A Minibinder for Bacterial Flavodoxin

The target is a bacterial flavodoxin: MYVVYWSATGNTEAMANAVGEGIGADAKVVPVSEVSVADVKGEDKLALGCPAMGAEVIEEEEMEPFIAELEGCCSGKKLVLFGSYDWGDGEWMRSWKDRMEAAGAVIVEEPVICNNEPDDAGLAQCKALGEALANA

The starting binder is: GNYYRETTEFIIEFRGFYFLLTIIREPKMVHLRASYIVFEGGIPVILKSSEYFFKNDKPKDFYYSKLEELVEHFADKLEEAENQ

Predicted structure:
């Protein structure tokens, strides 16, 4: 089960690792640069992570092209979403959830977001997110 | 290629708010950052930041347009907060 993420400063990477811990031994935690849509196309379940970038969007050079292609083949897939932010109120995550649902994906749990570096509670939420995906 | 890391920083005022703009250019990557700042006792204090990361393969105008986008978005959100 893939956990695909983009991270600049390591905050979303830490969240991705915690999601992977929740999934368990089947978890493949990989940066988006090291995986293709073809690699995840056959998976029923997928975890995706990206921080809020710029004007509250997902990262534009690596994650965005991956997500745009995934939209063409994600109908019926069970997804969880996560990421970190510095400021704002989660607009990037609400938009991301909406676009994945519009493409036919099933968002299993509310996305997990953390303000800056995830604390122990934030990491526990990421682990719980991974557990929910594994049991979905 | 030779490694380099060039940093450009400057403060602007836009729509009544101050921003510290940072451009860090390396051979493979450009890091753009806009920080909303206030002055406390004449000293700039960063309150919040937003940033982009791009490959270093775009025209200069692309990077400056993305910084403008950051500043405009920031100002829109700050004005919304003042009106609440």
């Amino acid at each position: 089960m893939y956990v695909v993420y983009w991270s600049a400063t390591g905050n979303t990477e830490a969240m991705a690792n915690a999601v992977g811990e929740g999934i368990g031994a089947d978890a493949k935690v990989v940066p988006v640069s090291e995986v293709s849509v073809a690699d995840v196309k056959g998976e029923d379940k997928l975890a995706l992570g990206c921080p809020a970038m710029g004007a509250e969007v997902i990262e534009e050079e690596e994650m965005e092209p991956f997500i745009a292609e995934l939209e063409g083949c994600c109908s019926g897939k069970k997804l969880v979403l996560f990421g970190s932010y510095d400021w704002g109120d989660g607009e990037w995550m609400r938009s991301w959830k909406d676009r994945m649902e519009a493409a036919g994906a099933v968002i299993v749990e509310e996305p997990v977001i953390c303000n800056n570096e995830p604390d122990d509670a934030g990491l526990a939420q990421c682990k719980a997110l991974g557990e929910a995906l594994a049991n979905a | 290629g030779n490694y380099y890391r060039e940093t450009t920083e400057f403060i602007i005022e836009f729509r009544g708010f101050y921003f510290l703009l940072t451009i860090i250019r390396e051979p493979k990557m450009v890091h753009l950052r806009a920080s909303y700042i206030v002055f406390e006792g004449g000293i700039p204090v960063i309150l919040k930041s937003s940033e982009y990361f791009f490959k270093n393969d775009k025209p200069k105008d692309f990077y400056y347009s993305k910084l403008e986008e950051l500043v405009e978005h920031f100002a829109d959100k700050l004005e919304e907060a003042e009106n609440q």

All structures and binding effects described here are computed predictions, and none has been measured.

1. Problem: What do E51T in the binder's fourth strand and K66M in its helix do together? Solution: They are expected to reduce affinity sharply, so the start remains the running best. Binder Glu51 originally shares a backbone hydrogen bond with target Gly54, while Lys66 forms a salt bridge with target Glu60. Methionine cannot keep that bridge, but the design has no reliable bound structure, and neither substitution can be blamed alone.

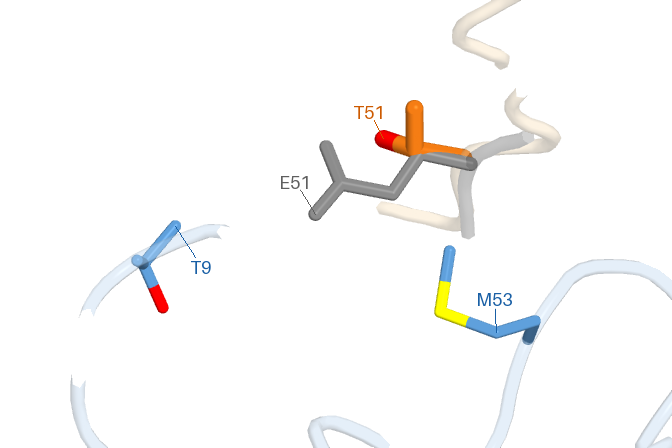
E51T overlaid on the earlier pose near target Thr9 and Met53, with the old side chain gray, the new one orange and target residues blue. Each close-up shows one of several predicted models, with close polar atoms joined by dashes; a bond that most other predictions lack is treated as absent in the text.

2. Problem: How does S50L in the fourth strand fare? Solution: Predicted affinity hardly moves, and serine stays. Binder Ser50 hydrogen-bonds to the backbone of target Gly54, whereas leucine rests against target Trp87. Binder Tyr52 also loses its bond to the backbone of target Ala55, so the hydrophobic gain may just offset the polar losses.

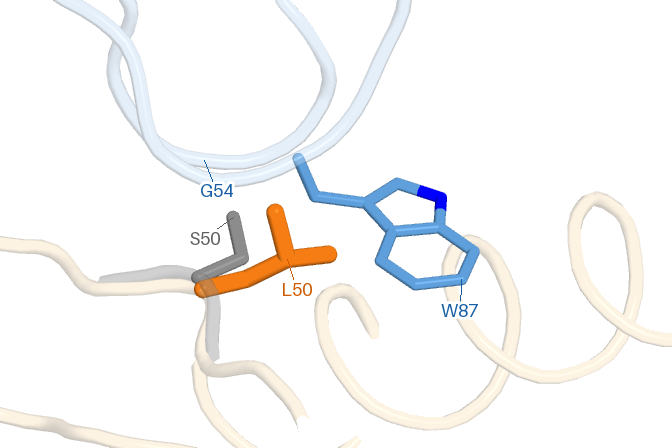
S50L with target Gly54 and Trp87.

3. Problem: What follows from reversing a helix charge with E69K? Solution: The modelled interaction is about as strong as before, and the running best stands. Lysine relieves the like-charge pairing of binder Glu69 with target Glu60 but finds no lasting partner, suggesting that this repulsion costs little.

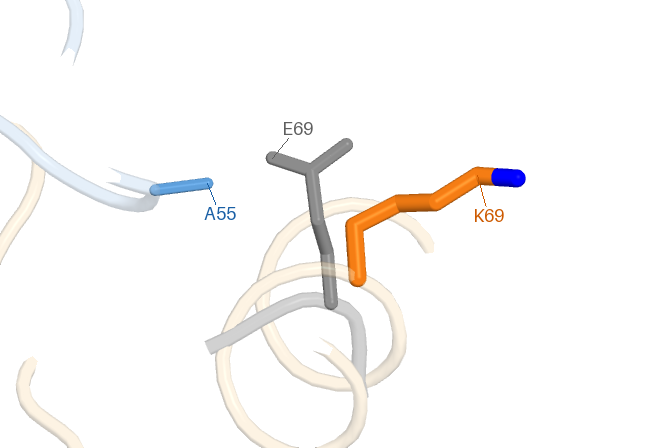
E69K with target Ala55.

4. Problem: And the opposite reversal, K48E, in the fourth strand? Solution: No real change in affinity is expected, and lysine stays. Either side chain lies against target Trp87, probably through its hydrocarbon stem. Binder Glu51 comes near the similarly charged target Asp86 without evident penalty.

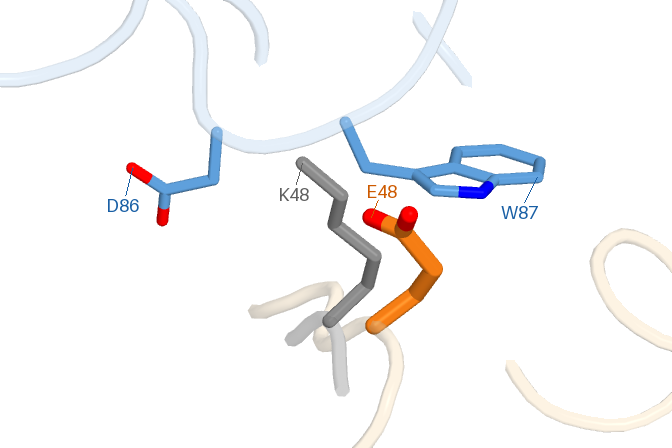
K48E with target Asp86 and Trp87.

5. Problem: What does H73N do in the helix? Solution: It leaves predicted affinity about level and is not kept. Binder His73 touches target Ala55 and Trp87 and hydrogen-bonds to target Glu56. The smaller asparagine retains only the alanine contact, so the others appear dispensable.

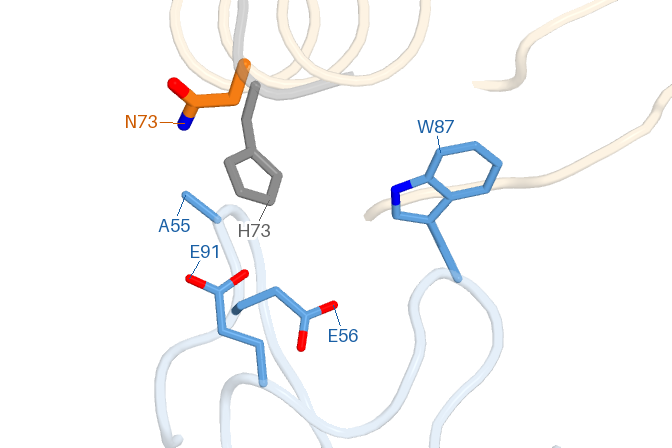
H73N with target Ala55, Glu56, Trp87 and Glu91.

6. Problem: What happens when S50A in the fourth strand accompanies K66R in the helix? Solution: The pair is expected to enhance affinity and becomes the running best. Binder Ala50 trades serine's bond to target Gly54 for nonpolar contact with target Trp87, and Arg66 preserves the salt bridge to target Glu60. Binder Tyr52 loses its bond to target Ala55. A methyl group may suit the tryptophan ring, or arginine may bridge better, but their effects cannot be separated.

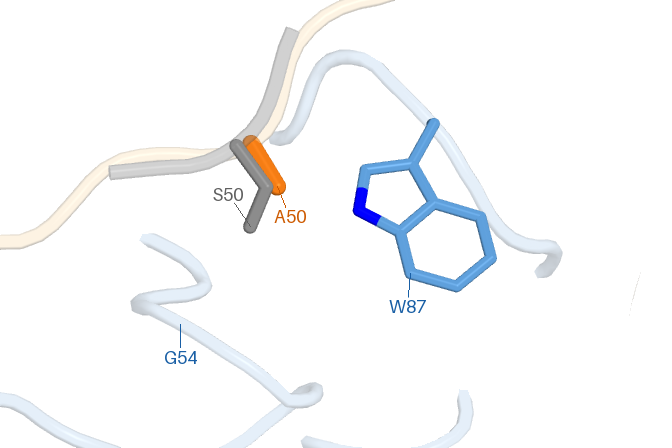
S50A with target Gly54 and Trp87.

7. Problem: How does the fourth strand respond to S49P? Solution: The modelled interaction gets weaker, so serine stays. The backbone of binder Ser49 hydrogen-bonds to target Asp86, while proline only grazes that residue and target Trp87. Binder Lys48 loses its hold on both as well. Proline lacks an amide hydrogen and restricts the backbone, which plausibly explains these losses.

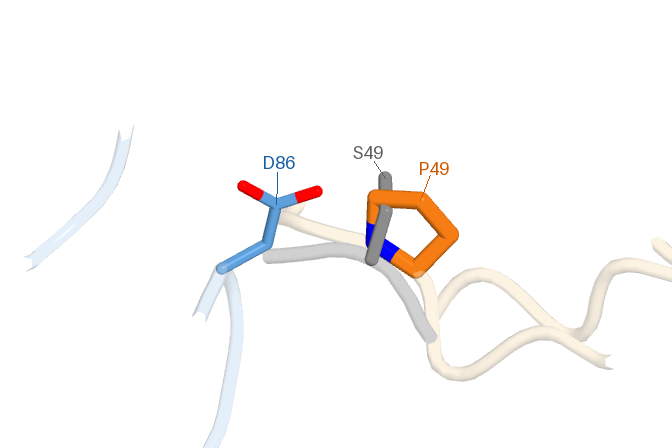
S49P with target Asp86.

8. Problem: What about S49L with Y52V, both in that strand? Solution: Predicted affinity falls steeply, and neither is kept. In the running best, binder Ser49 bonds through its backbone to target Asp86, and Tyr52 covers target Gly54. Valine may be too short to replace the ring, but with two substitutions and no dependable pose, the cause stays open.

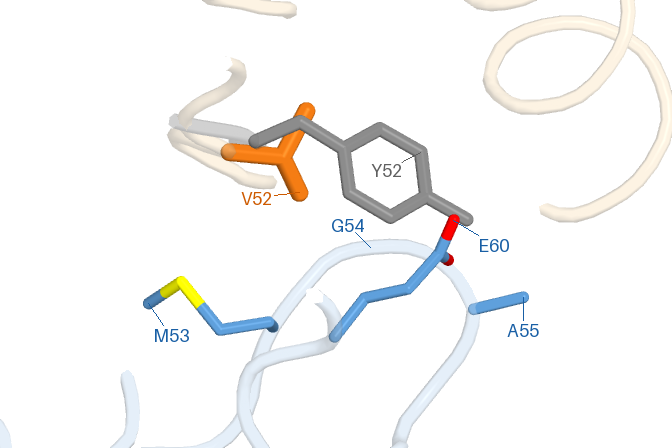
Y52V overlaid on the earlier pose with target Met53, Gly54, Ala55 and Glu60.

9. Problem: What is the effect of H73V in the helix? Solution: Expected affinity is essentially unchanged, and histidine stays. Valine still meets target Ala55 and Trp87 but cannot hydrogen-bond to target Glu56, and the bridge from binder Lys77 to target Glu91 disappears. These polar links seem to contribute little.

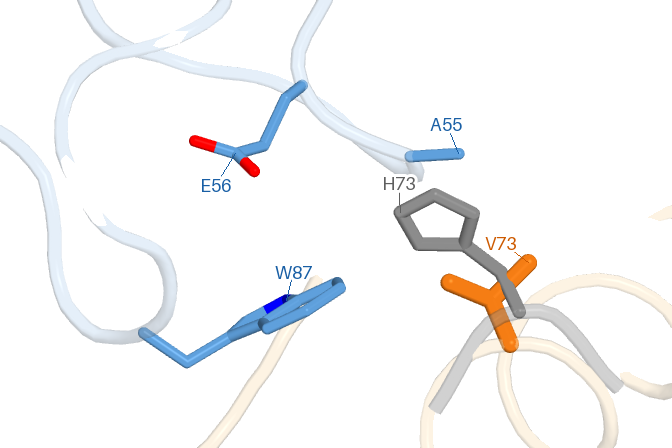
H73V with target Ala55, Glu56 and Trp87.

10. Problem: How does L70M, also in the helix, compare? Solution: The modelled interaction gets much stronger, making this the running best. Like leucine, binder Met70 sits against target Gly54, but its surroundings shift. Binder Phe19 and Tyr36 reach target Trp87, and Tyr52 hydrogen-bonds to target Glu60. Meanwhile, binder Lys48 and Ser49 lose their bonds to target Asp86, and His73 leaves the tryptophan. Flexible, unbranched methionine may fit more closely over glycine's exposed backbone and let the interface resettle.

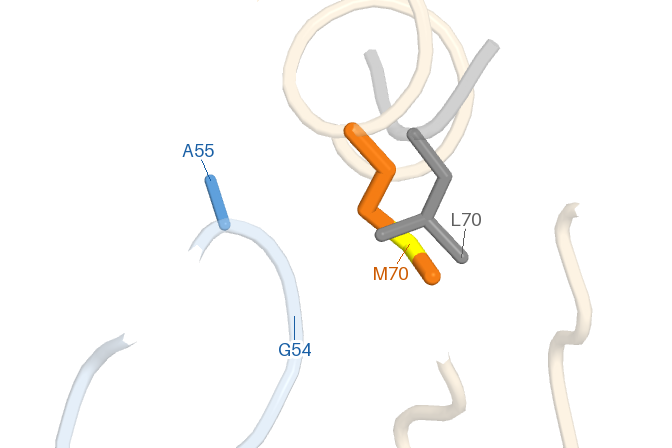
L70M with target Gly54 and Ala55.

11. Problem: What comes of placing a hydrophobic residue in the helix with E69L? Solution: It is expected to reduce affinity and is dropped. Both side chains merely brush target Ala55, so local contacts do not explain the result. Elsewhere, binder Phe19 and Tyr36 leave target Trp87, and Tyr52 leaves target Met53. These losses may outweigh the restored bonds to target Asp86 and the return of binder His73 to the tryptophan.

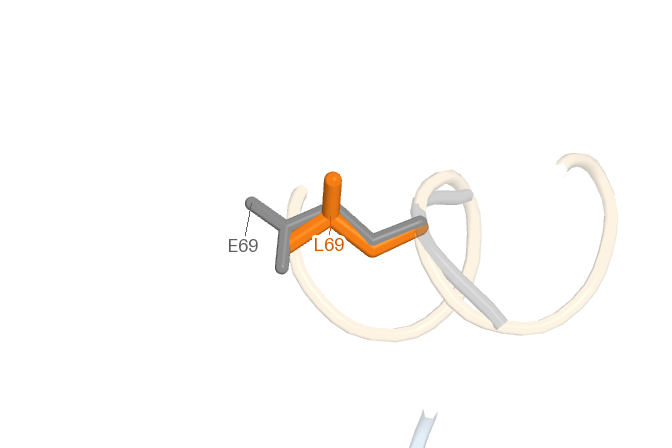
E69L, with no target residue close enough to draw.

12. Problem: How do A34Y in the third strand and K48N in the fourth fare together? Solution: Predicted binding weakens, and the running best stands. Binder Tyr34 leans on target Trp87, which alanine scarcely reaches, and Asn48 keeps lysine's contact with that ring. Binder Phe19 loses its place there, perhaps displaced by the tyrosine, though neither substitution is tested alone.

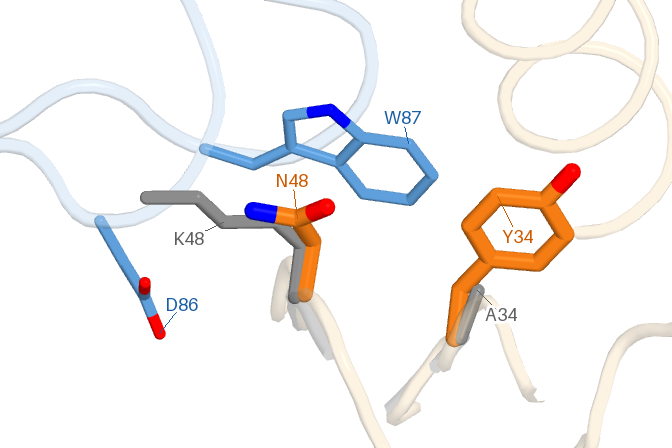
K48N and A34Y with target Asp86 and Trp87.

13. Problem: What does A50L do in the fourth strand? Solution: A large drop in affinity is predicted, so alanine stays. Binder Ala50 now only skims target Gly54 and Trp87. Leucine presses against the tryptophan, as does binder Lys77, while binder Phe19 and Tyr36 lose it. Binder Phe74 also leaves target Glu56, and Glu51 approaches target Asp86. Since leucine matches serine in design 2, its bulk may be costly only relative to alanine, or in this resettled interface.

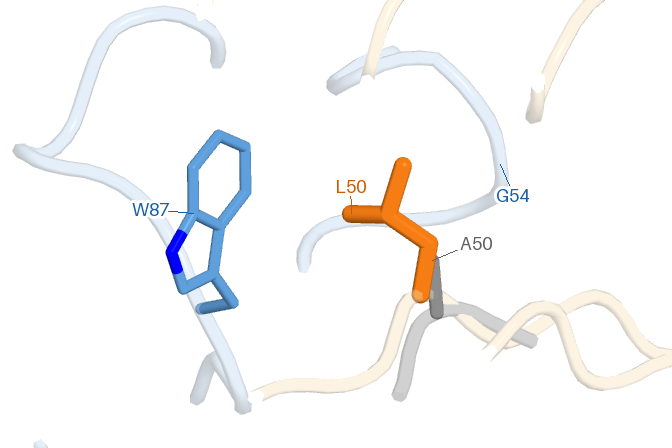
A50L with target Gly54 and Trp87.

14. Problem: What results from F19G in the second strand with Y52E in the fourth? Solution: The modelled interaction gets far weaker, and both are discarded. Beforehand, binder Phe19 touches target Trp87, while Tyr52 spans target Met53, Gly54 and Glu60. No trustworthy pose emerges afterward. Removing two aromatic rings and placing an acid near a target glutamate could each contribute.

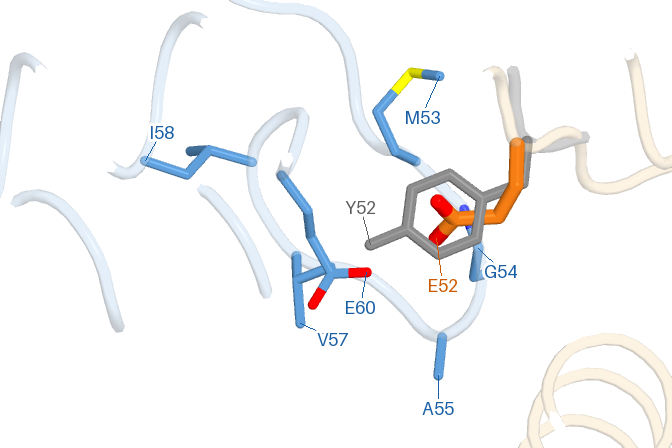
Y52E with target Met53, Gly54, Ala55, Val57, Ile58 and Glu60.

15. Problem: What if that strand position takes a positive charge, Y52R? Solution: This is expected to reduce affinity greatly, and tyrosine stays. Arginine forms a salt bridge with target Glu60 and still meets target Gly54, but gives up target Met53. At target Trp87, binder His73 and Lys77 replace Phe19 and Tyr36. Complementary charge apparently cannot make up for tyrosine's broad, flat ring.

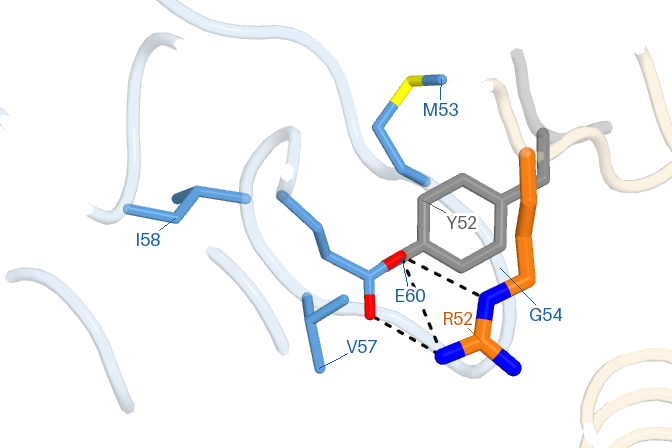
Y52R with target Met53, Gly54, Val57, Ile58 and Glu60.

16. Problem: How does F74M in the helix turn out? Solution: Predicted affinity rises, and the design becomes the running best. Binder Phe74 touches target Glu56 and Trp87, whereas methionine keeps only the tryptophan. Binder Lys48 gains contact with target Asp86 and a hydrogen bond to target Asn115, and the Ser49 backbone bonds to that aspartate again. Binder Phe19 and Tyr36 leave the tryptophan, and Tyr52 loses its bond to target Glu60. A slimmer side chain may let the fourth strand settle closer.

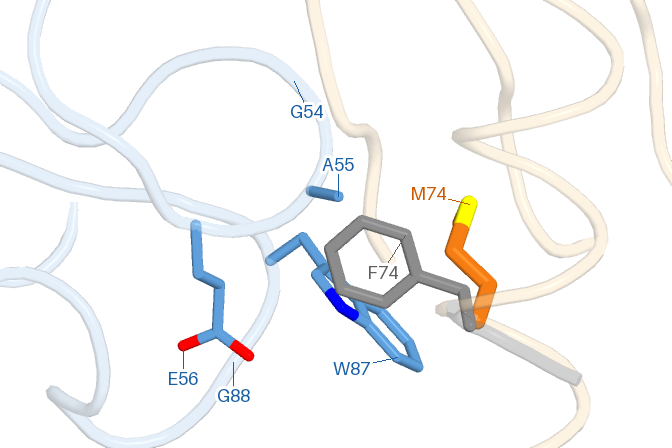
F74M with target Gly54, Ala55, Glu56, Trp87 and Gly88.

17. Problem: What is the combined effect of E51K in the fourth strand and R66Y in the helix? Solution: Modelled binding becomes much weaker, so neither carries forward. Binder Lys51 preserves the backbone bond with target Gly54, but Tyr66 offers target Glu60 a hydrogen bond in place of a salt bridge. Binder Tyr52 gains contact with that glutamate as Phe54 loses it, and binder Lys77 nears the positive target Arg94. The lost bridge is a plausible cause, although position 51 also changes, as in design 1.

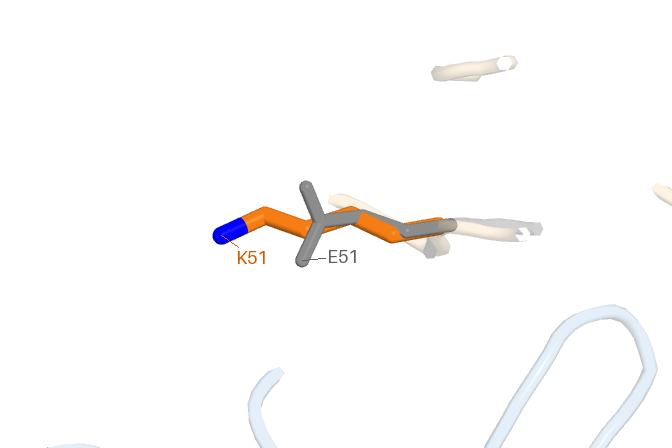
E51K, with no target residue near enough to show.

18. Problem: What does adding a hydroxyl with F62Y do in the helix? Solution: Affinity is predicted to stay about the same, and the running best is retained. Binder Phe62 hardly reaches target Glu60, while tyrosine hydrogen-bonds to it. Binder Phe54 loses contact with the same glutamate, possibly cancelling the gain.

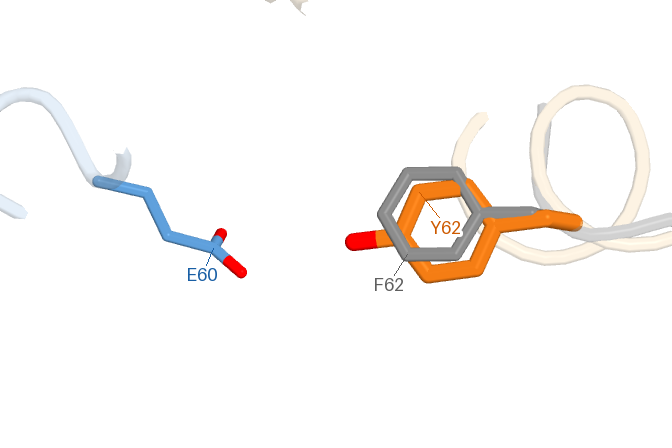
F62Y with target Glu60.

The best overall is design 16, which carries S50A, K66R, L70M and F74M. Its interface is modelled with confidence, and it is expected to bind far more strongly than the start.

Its sequence is: GNYYRETTEFIIEFRGFYFLLTIIREPKMVHLRASYIVFEGGIPVILKSAEYFFKNDKPKDFYYSRLEEMVEHMADKLEEAENQ

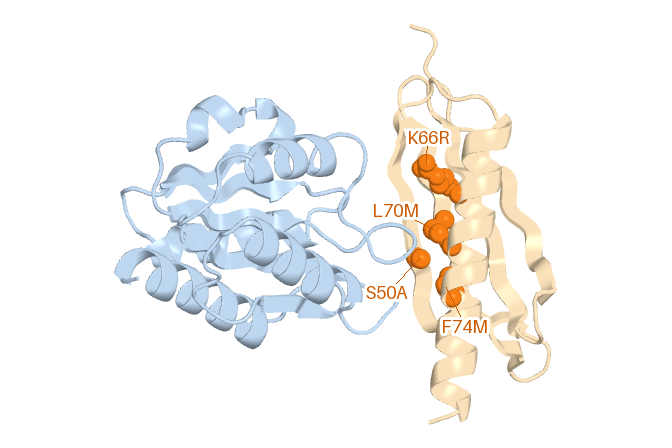
The final complex, with the target pale blue, the binder pale orange and side chains that differ from the start as orange spheres.

What, then, does this flavodoxin want from a binder? The predictions favor a strand anchored through its backbone, with binder Ser49 bonded to target Asp86 and Trp87, Glu51 to target Gly54, and Lys55 to target Glu61. Aromatic side chains line that strand: binder Tyr52 covers target Met53 and Gly54, Phe53 meets target Trp6, Ala8 and Met53, and Phe54 lies along target Glu60 and Glu61, though neither phenylalanine is varied here.

They also favor a small side chain at binder position 50 and flexible hydrophobic ones at 70 and 74, facing target Gly54 and Trp87. Positive charges at binder positions 66 and 58 complement target Glu60 and Glu61, although their separate contributions are untested, and binder position 73 tolerates both polar and nonpolar replacements. The predictions argue against proline at binder position 49, leucine in place of Ala50 or Glu69, and trading the Tyr52 ring for a charge.